A minibinder against bacterial chorismate mutase

The starting design is an 85-residue helical minibinder that lays its first two helices against a largely helical face of its target, a bacterial chorismate mutase. All structures and outcomes here are computed predictions, untested by experiment.

Target sequence: MKNAAACENMEEIREEIDQLDKQVISLIGQRFKYVQAAAKFKKDETSVKAPERFKSMLEKRREWAINEGLSPDAVEKMFRDLVNYFISEELKAWKKEGSA

Starting design: SARNATILSKFDFASENDDDKFIKFLEDLGDYYEKNRARILSLVKRLKRAKETMSPEEMKKYKKTFSKAFRKVLEEIIKEDEAAQ

Co-folded model of the target and the binder:
Amino acid sequence: MKNAAACENMEEIREEIDQLDKQVISLIGQRFKYVQAAAKFKKDETSVKAPERFKSMLEKRREWAINEGLSPDAVEKMFRDLVNYFISEELKAWKKEGSA
Amino acid sequence: SARNATILSKFDFASENDDDKFIKFLEDLGDYYEKNRARILSLVKRLKRAKETMSPEEMKKYKKTFSKAFRKVLEEIIKEDEAAQ
């Protein structure tokens, strides 16, 4: 992978960004597999602990955003949107399993 | 069940979403809990009407009260679902 400063034209920049985006999408897909696998362990979780865990998760992403020179507000919103997408997909999958 | 517990946890997360995303999640719950679809969608209509008529400040207060009441309804629906399993 070529450093951003080493790119000589827009074609090289676009190629490197495309490669990065493919890796980001791959990691999102992997994350979803772990989210799906986690569902079987949630019987033991009380309703009081769940809101605290979401808050802690998002706070860590805010900290990681700062370390990368990114807006913590923007990254938090991105992860909130990602979690909402996963929730919608899980509900759809579970409904299909029940109706099959 | 593990799915029902997961849904309750996701409700708590979704109640902190913006109003449109919260409403979408509640509609998805209506599709998932088919035996209680009419009950769920009736409550969602109340939330939609509130969103159309209230100021943003009034809506924040209403949404907190709505979310507490809905959570109790969801807990009842979950109990019914688990009893039927």
């Amino acid at each position: 992978m070529k450093n951003a400063a080493a790119c000589e034209n827009m074609e090289e920049i676009r190629e490197e960004i495309d490669q990065l985006d493919k890796q980001v999408i791959s990691l999102i897909g992997q994350r979803f597999k772990y989210v799906q696998a986690a569902a079987k362990f949630k019987k033991d979780e009380t309703s009081v602990k769940a809101p605290e865990r979401f808050k802690s998760m998002l706070e860590k992403r805010r900290e990681w955003a700062i370390n990368e020179g990114l807006s913590p507000d923007a990254v938090e919103k991105m992860f909130r949107d990602l979690v909402n997408y996963f929730i919608s997909e899980e509900l759809k999958a579970w409904k299909k399993e029940g109706s099959a | 069940s593990a799915r029902n517990a997961t849904i309750l946890s996701k409700f708590d997360f979704a109640s902190e979403n913006d109003d449109d995303k919260f409403i979408k999640f509640l509609e998805d719950l209506g599709d998932y809990y088919e035996k209680n679809r009419a009950r769920i969608l009736s409550l969602v209509k109340r939330l939609k009407r509130a969103k159309e008529t209230m100021s943003p400040e009034e809506m924040k207060k209403y949404k907190k009260t709505f979310s507490k009441a809905f959570r109790k309804v969801l807990e009842e629906i979950i109990k019914e679902d688990e009893a039927a399993q």

Binder helix 1 runs past target Lys40, Lys42, Pro51, Phe54, Ile87 and Trp94, while helix 2 reaches target Asp81, Ile87, Leu91 and Lys95. Each trial makes substitutions in the working design, meaning the best binder so far.

Trial 1. Q: Binder Asp31, in helix 2, makes a backbone hydrogen bond with target Lys95. Would p.Asp31Ser be a predicted step backward? A: Yes, predicted binding worsens sharply, and the starting design stays. The variant finds no reliable placement. A backbone bond alone does not explain this, but the acidic side chain may help by attracting the lysine.

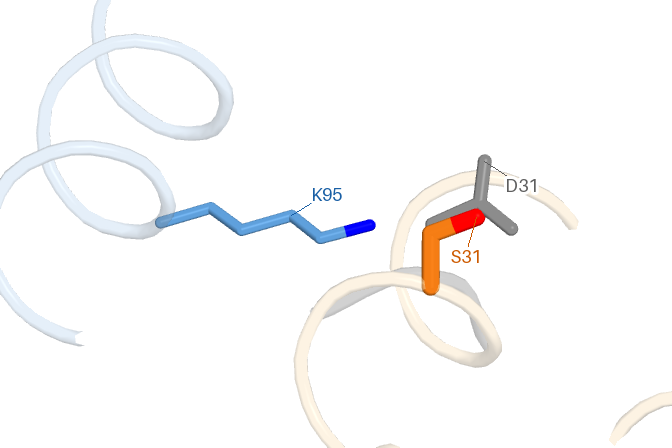
p.Asp31Ser laid onto the earlier pose near target Lys95, with the old side chain gray, the new one orange and target residues blue. Throughout, dashed lines are the polar contacts of just the one model drawn; the text goes by what most predictions agree on, which may be fewer bonds.

Trial 2. Q: Binder Lys21, in helix 2, forms a salt bridge with target Asp81 but lies near the like-charged target Lys77; binder Thr65, in helix 4, has no steady contact. Are p.Lys21Thr and p.Thr65Ser predicted to hurt binding? A: No, they help, and both enter the working design. Thr21 rests against target Asn84, while Ser65 stays clear of the target. Relief of repulsion may outweigh the lost salt bridge, though neither substitution is tested alone.

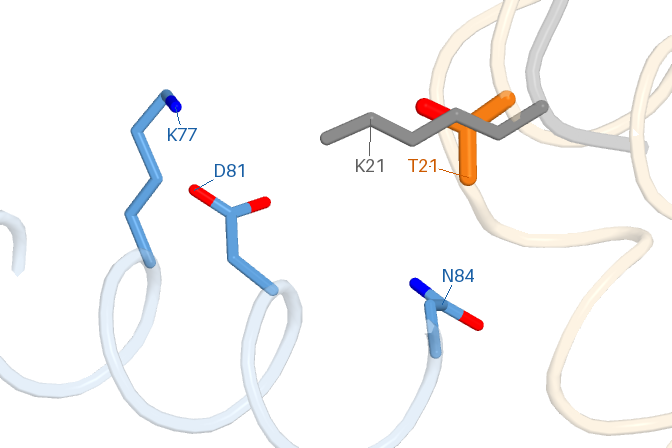
p.Lys21Thr with target Lys77, Asp81 and Asn84.

Trial 3. Q: Binder Phe13, in helix 1, nestles among target Phe54, Arg80, Val83 and Ile87; binder Phe25, in helix 2, meets target Ile87 and Leu91. Do p.Phe13Val and p.Phe25Trp give a better, worse or equivalent predicted binder? A: A worse one, so both are dropped. Its position on the target is uncertain. Valine may underfill one site, or tryptophan crowd the other.

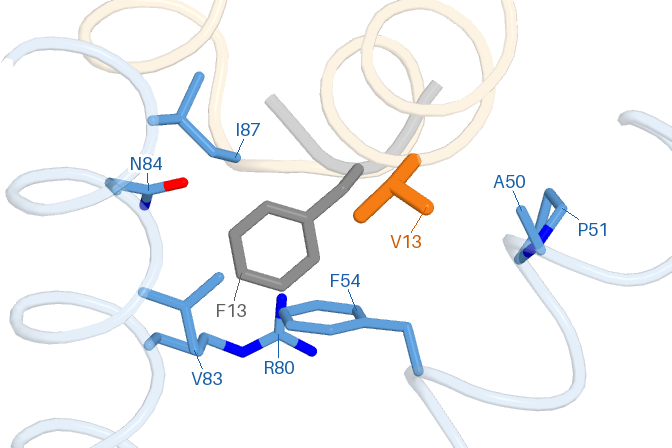
p.Phe13Val with target Phe54, Arg80, Val83 and Ile87.

Trial 4. Q: Binder Ala2, in helix 1, grazes target Ala39 and Lys42, and binder Asp31 now only brushes target Lys95. Do p.Ala2Gln and p.Asp31Gln tighten or loosen the modelled complex? A: They loosen it and are discarded. Gln2 lies against target Lys40 and Lys43 and hydrogen-bonds to the Lys40 backbone. Gln31 still brushes target Lys95, which binder Arg37 now approaches. Losing an acid as two positive charges draw together may cancel any gain.

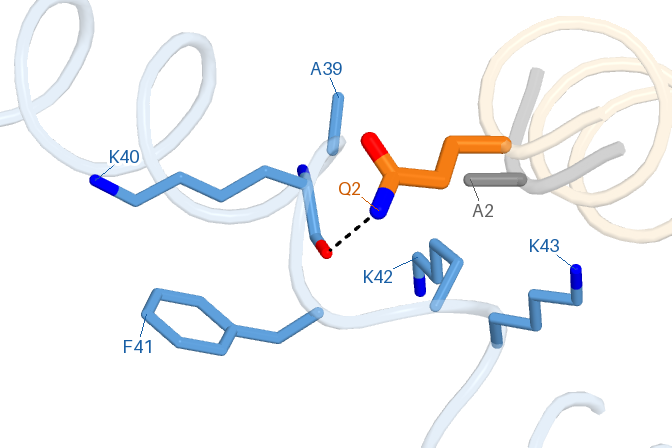
p.Ala2Gln with target Ala39, Lys40, Lys42 and Lys43.

Trial 5. Q: Binder Ser9, in helix 1, touches target Ala50, one turn from binder Phe13 and its largely hydrophobic site. With p.Ser9Met and p.Phe13His, is the variant predicted to bind less well than the working design? A: Yes, less well, and neither is kept. Met9 extends to target Lys42 and Glu45. His13 touches target Ala50 and Phe54 but loses Arg80, Val83 and Ile87, suggesting that a smaller, polar ring fills this site poorly.

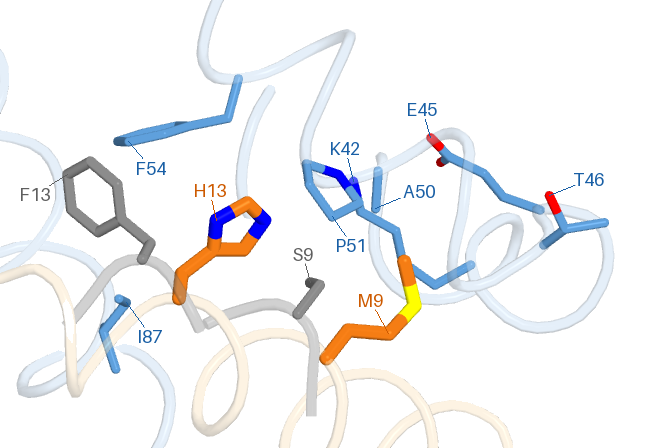
p.Phe13His and p.Ser9Met with target Lys42, Glu45, Ala50, Phe54 and Ile87.

Trial 6. Q: Binder Tyr32, in helix 2, lies against target Leu91, Trp94 and Lys95, while binder Phe13 covers the patch around target Phe54. Would p.Phe13Lys with p.Tyr32Lys set predicted binding back? A: Yes, by a long way, and both are dropped. No dependable pose emerges. Two aromatic contacts probably give way to poorly accommodated charges, each near a basic target residue.

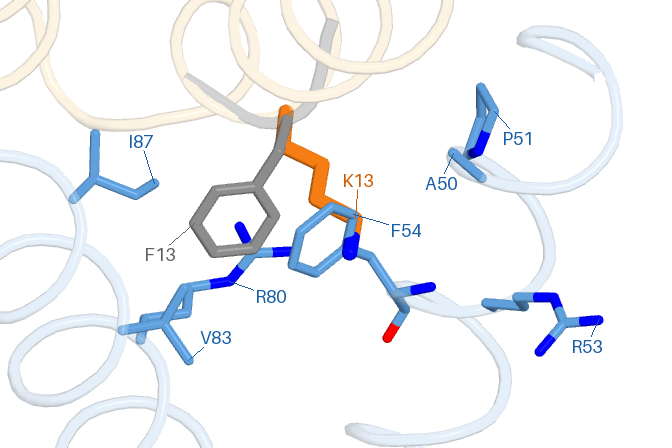
p.Phe13Lys laid onto the earlier pose near target Phe54, Arg80, Val83 and Ile87.

Trial 7. Q: Binder Lys10, in helix 1, touches target Ile87 and pairs with target Glu90; binder Glu34, in a loop, pairs with target Lys95. Before p.Lys10Val and p.Glu34Tyr go on an order sheet, are they expected to hurt binding? A: No, they are essentially neutral, and the working design stands. Val10 meets target Phe54 and Ile87, and Tyr34 makes no lasting contact. Target Arg80 gains a backbone hydrogen bond with binder Phe13 and a salt bridge with binder Glu16. These gains may offset the two lost bridges.

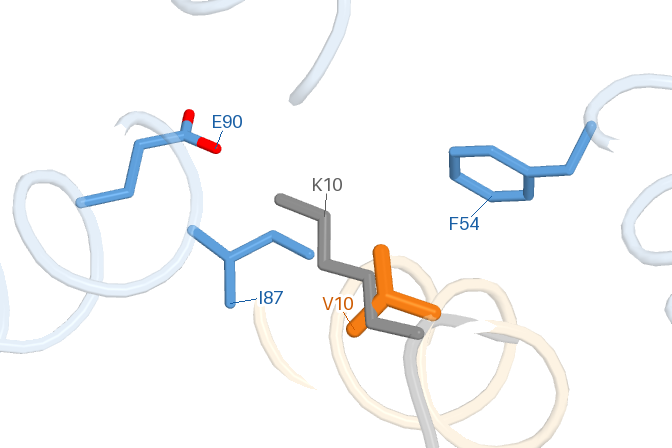
p.Lys10Val with target Phe54, Ile87 and Glu90.

Trial 8. Q: Binder Arg3, in helix 1, lies against target Trp94 and forms a salt bridge with target Glu97. Evaluate p.Arg3Tyr: is predicted binding better, worse or equivalent? A: Worse, so arginine stays. Tyr3 keeps Trp94 and hydrogen-bonds to Glu97. Binder Lys10 gains target Trp94, but binder Ile7 loses target Leu91. A neutral hydrogen bond seems a poor replacement for the charge pair.

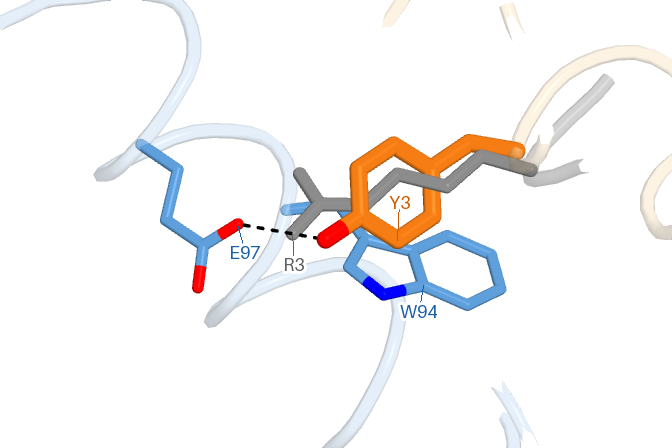
p.Arg3Tyr with target Trp94 and Glu97.

Trial 9. Q: Binder Asn17, in a loop, now hydrogen-bonds to target Arg80 and Asn84, beside binder Phe13's contacts with target Phe54, Arg80, Val83 and Ile87. In the model, do p.Phe13Trp and p.Asn17Asp tighten or loosen the complex? A: They loosen it, and neither is retained. Trp13 touches target Phe54, Leu58 and Arg80 but leaves Val83 and Ile87, while Asp17 keeps only the Asn84 bond. Either the displaced ring or the missing bond could be responsible.

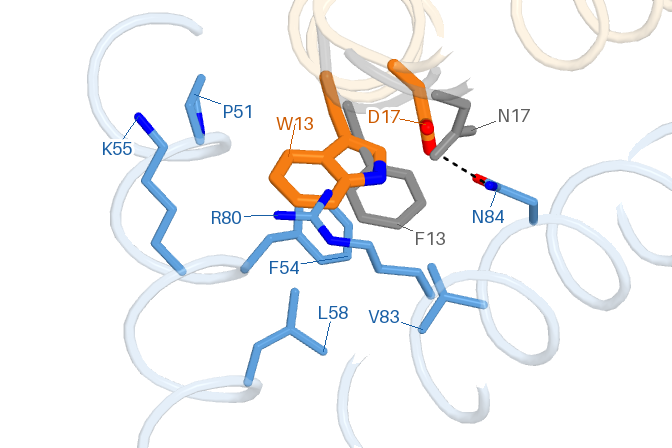
p.Phe13Trp and p.Asn17Asp with target Phe54, Leu58, Arg80 and Asn84.

Trial 10. Q: p.Phe13Tyr adds just a hydroxyl to the binder ring lying among target Phe54, Arg80, Val83 and Ile87. Is this variant predicted to bind less well? A: Yes, less well, so phenylalanine stays. Tyr13 gains a hydrogen bond to target Asn84 but loses Arg80, and binder Glu16 now touches target Pro51. The site appears to prefer a wholly nonpolar ring, even over one that adds a bond.

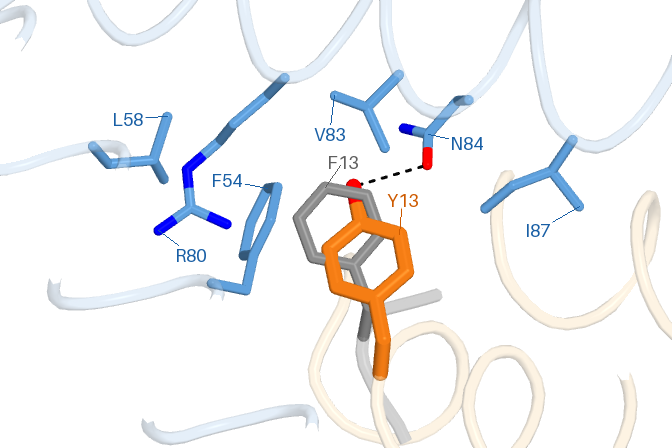
p.Phe13Tyr with target Phe54, Arg80, Val83, Asn84 and Ile87.

Trial 11. Q: Binder Tyr32 covers target Leu91, Trp94 and Lys95; binder Ser42, in helix 3, has no steady contact. Would p.Tyr32Lys and p.Ser42Lys be a step backward in the prediction? A: Yes, a large one, and both are discarded. The variant has no settled pose. Losing the tyrosine is the likelier cause, since Ser42 lies outside the interface, but this pairing cannot prove it.

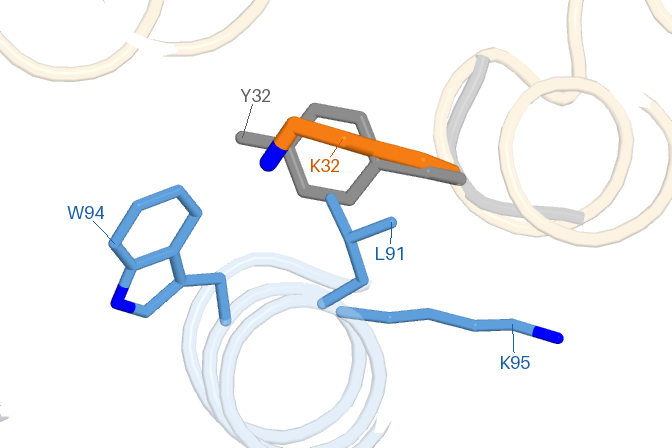
p.Tyr32Lys laid onto the earlier pose near target Leu91, Trp94 and Lys95.

Trial 12. Q: Binder Phe13 and Phe25 both touch target Ile87, with Phe13 also reaching target Phe54 and Phe25 target Leu91. Are p.Phe13His and p.Phe25Leu expected to hurt binding? A: Yes, predicted binding suffers badly, and neither is kept. The binder cannot be placed with confidence. Shrinking both side chains may leave too little cover over this hydrophobic stretch.

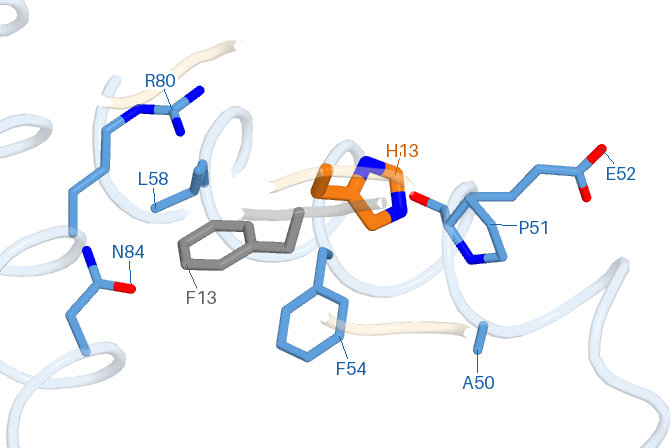
p.Phe13His laid onto the earlier pose near target Pro51, Phe54 and Arg80.

Trial 13. Q: Binder Lys10 touches target Ile87 and pairs with target Glu90, while binder Phe25 meets target Ile87 and Leu91. Do p.Lys10Tyr and p.Phe25His make a better, worse or equivalent predicted binder? A: A better one, and both join the working design. Tyr10 lies against target Phe54, Ile87 and Glu90, hydrogen-bonding to the last. His25 touches target Ile87 and Asn84 and hydrogen-bonds to Asn84. Binder Asn17 trades its bond to target Arg80 for simple contact. Rings with polar groups plausibly suit this mixed surface, though the credit cannot be divided.

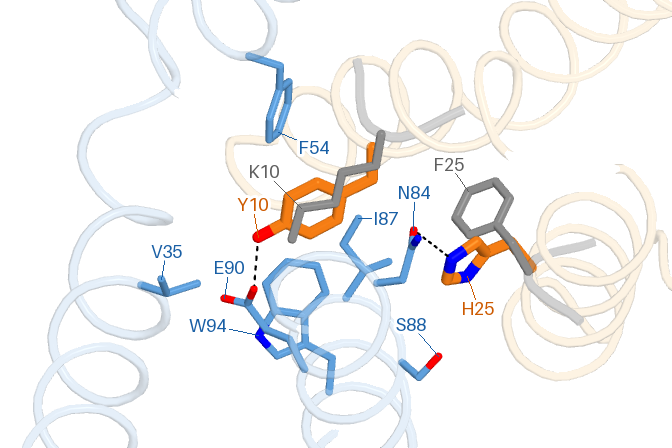
p.Lys10Tyr and p.Phe25His with target Phe54, Asn84, Ile87 and Glu90.

Trial 14. Q: Binder Ser9 now only skims target Lys42, Ala50 and Phe54. Does p.Ser9Asp tighten or loosen the modelled complex? A: It tightens it and is carried forward. Asp9 rests against target Lys42 and Ala50 and forms salt bridges with target Lys42 and Arg53, which probably outweigh repulsion from nearby target Glu45. Binder Asn17 regains its bond to target Arg80, while binder Thr21 loses its packing and binder His25 its hydrogen bond with target Asn84.

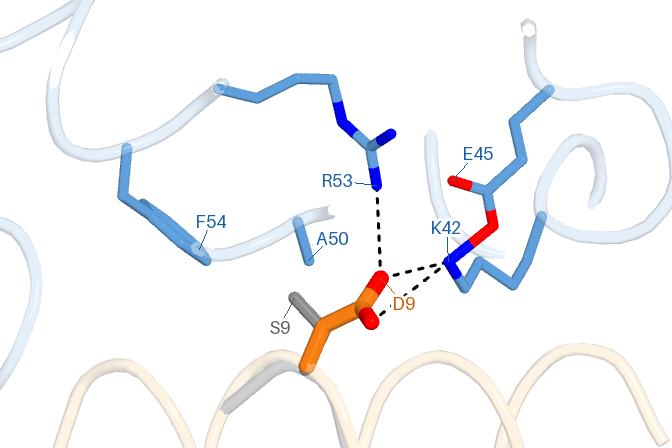
p.Ser9Asp with target Lys42, Glu45, Ala50 and Arg53.

Trial 15. Q: Binder Tyr10 spans target Phe54, Ile87 and Glu90, and binder Thr21 grazes target Asn84. With p.Tyr10His and p.Thr21Leu, is the variant predicted to bind less well? A: Yes, much less well, so both are dropped. His10 keeps only Ile87, Leu21 merely brushes target Asp81 and Asn84, and binder Ala5 loses target Lys42. Histidine may lack tyrosine's reach, although the leucine could also contribute.

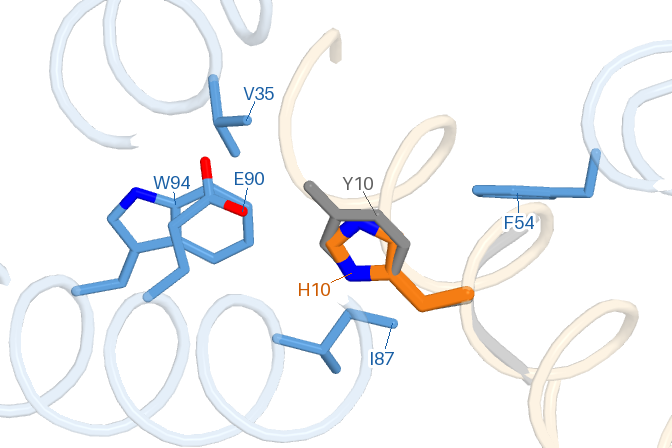
p.Tyr10His with target Phe54, Ile87 and Glu90.

Trial 16. Q: Binder Arg3 still lies against target Trp94 and pairs with target Glu97. Would p.Arg3Met be a predicted step backward? A: Yes, a large one, and arginine remains. Met3 touches target Glu90, Leu91 and Trp94 but not Glu97. Binder Thr21 regains target Asn84, while binder Ala2 loses target Lys40 and binder Ile7 loses target Leu91. As with tyrosine, losing the salt bridge seems to unsettle this end of the helix.

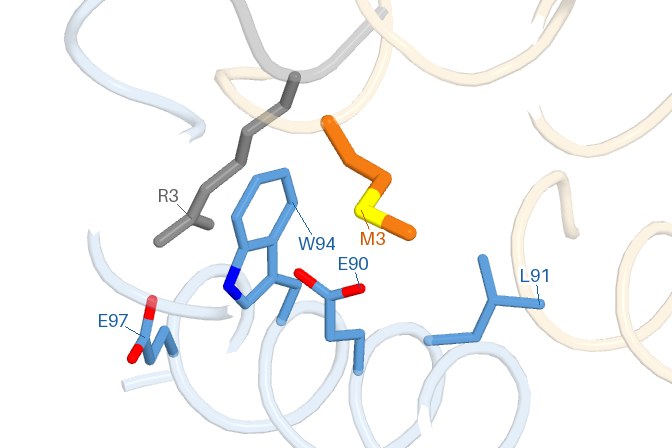
p.Arg3Met with target Glu90, Leu91, Trp94 and Glu97.

Trial 17. Q: Binder Tyr10 touches target Phe54 and Ile87 and hydrogen-bonds to target Glu90; binder Asp31 makes its backbone bond with target Lys95. Before ordering p.Tyr10Val with p.Asp31Lys, should we expect them to hurt binding? A: Yes, predicted binding suffers greatly, and both are discarded. No trustworthy pose appears. Valine was tolerated in trial 7, but here it replaces tyrosine's wider contacts, and Lys31 may repel target Lys95.

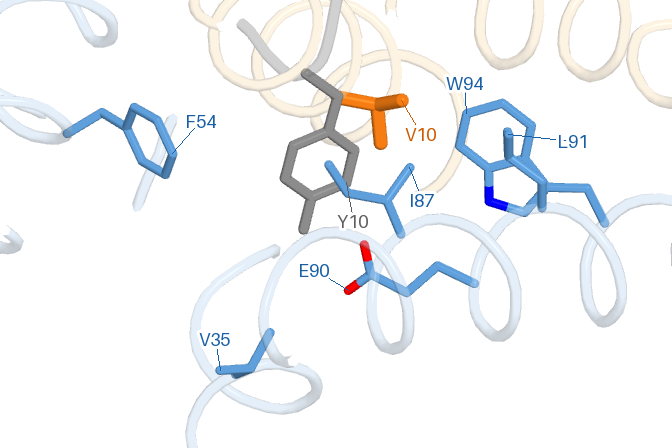
p.Tyr10Val with target Phe54, Ile87 and Glu90.

Trial 18. Q: Binder Asp12, in helix 1, rests against target Pro51, and binder Leu29, in helix 2, brushes target Leu91. Evaluate p.Asp12Glu with p.Leu29Asp: is predicted binding better, worse or equivalent? A: Far worse, so neither is kept. The model cannot place the variant reliably. The sparse contacts explain little, but a charge in place of leucine may disturb the binder's own hydrophobic packing.

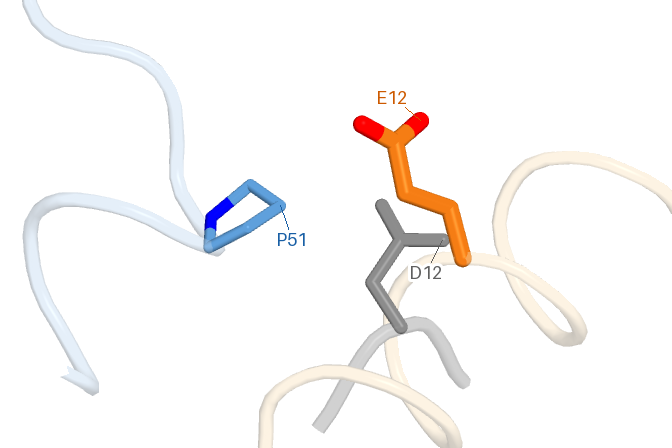
p.Asp12Glu laid onto the earlier pose near target Pro51.

The best design overall comes from trial 14 and carries p.Ser9Asp, p.Lys10Tyr, p.Lys21Thr, p.Phe25His and p.Thr65Ser. It is predicted to bind far better than the starting design, with a confidently modelled interface.

Final design: SARNATILDYFDFASENDDDTFIKHLEDLGDYYEKNRARILSLVKRLKRAKETMSPEEMKKYKKSFSKAFRKVLEEIIKEDEAAQ

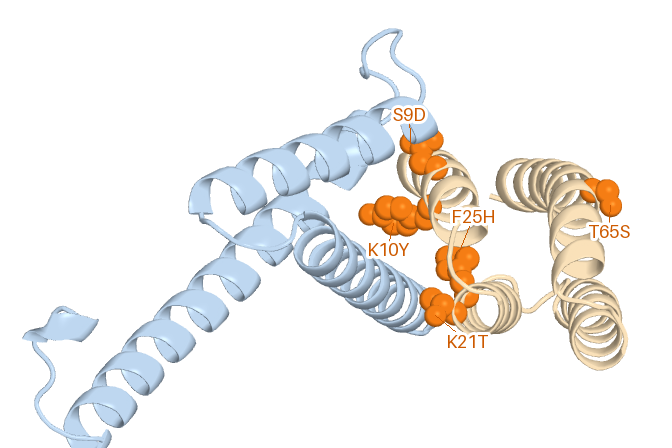
The whole final complex, with the target pale blue, the binder pale orange and side chains that differ from the start as orange spheres.

On this target, the predictions favor aromatic cover for the hydrophobic patches, flanked by matched charges. Binder position 13 does best as phenylalanine among target Phe54, Arg80, Val83 and Ile87, and position 10 as a tyrosine reaching from target Phe54 to Glu90. Binder Ile7 and Tyr32 cover target Leu91 and Trp94. Around them, the predictions favor arginine at binder position 3 for target Glu97, aspartate at 9 for target Lys42 and Arg53, aspartate at 31 near target Lys95, and asparagine at 17 for target Arg80 and Asn84. Binder Thr21, His25 and Ser65 arrive only in paired substitutions, so their individual value is uncertain.

The predictions disfavor resizing binder Phe13 or making it polar, removing the charge at 3 or 31, and placing lysine at 32 or, more tentatively, an acid at 29. An added hydrogen bond or contact is not expected to be enough when it costs a good hydrophobic fit or a well-placed charge pair.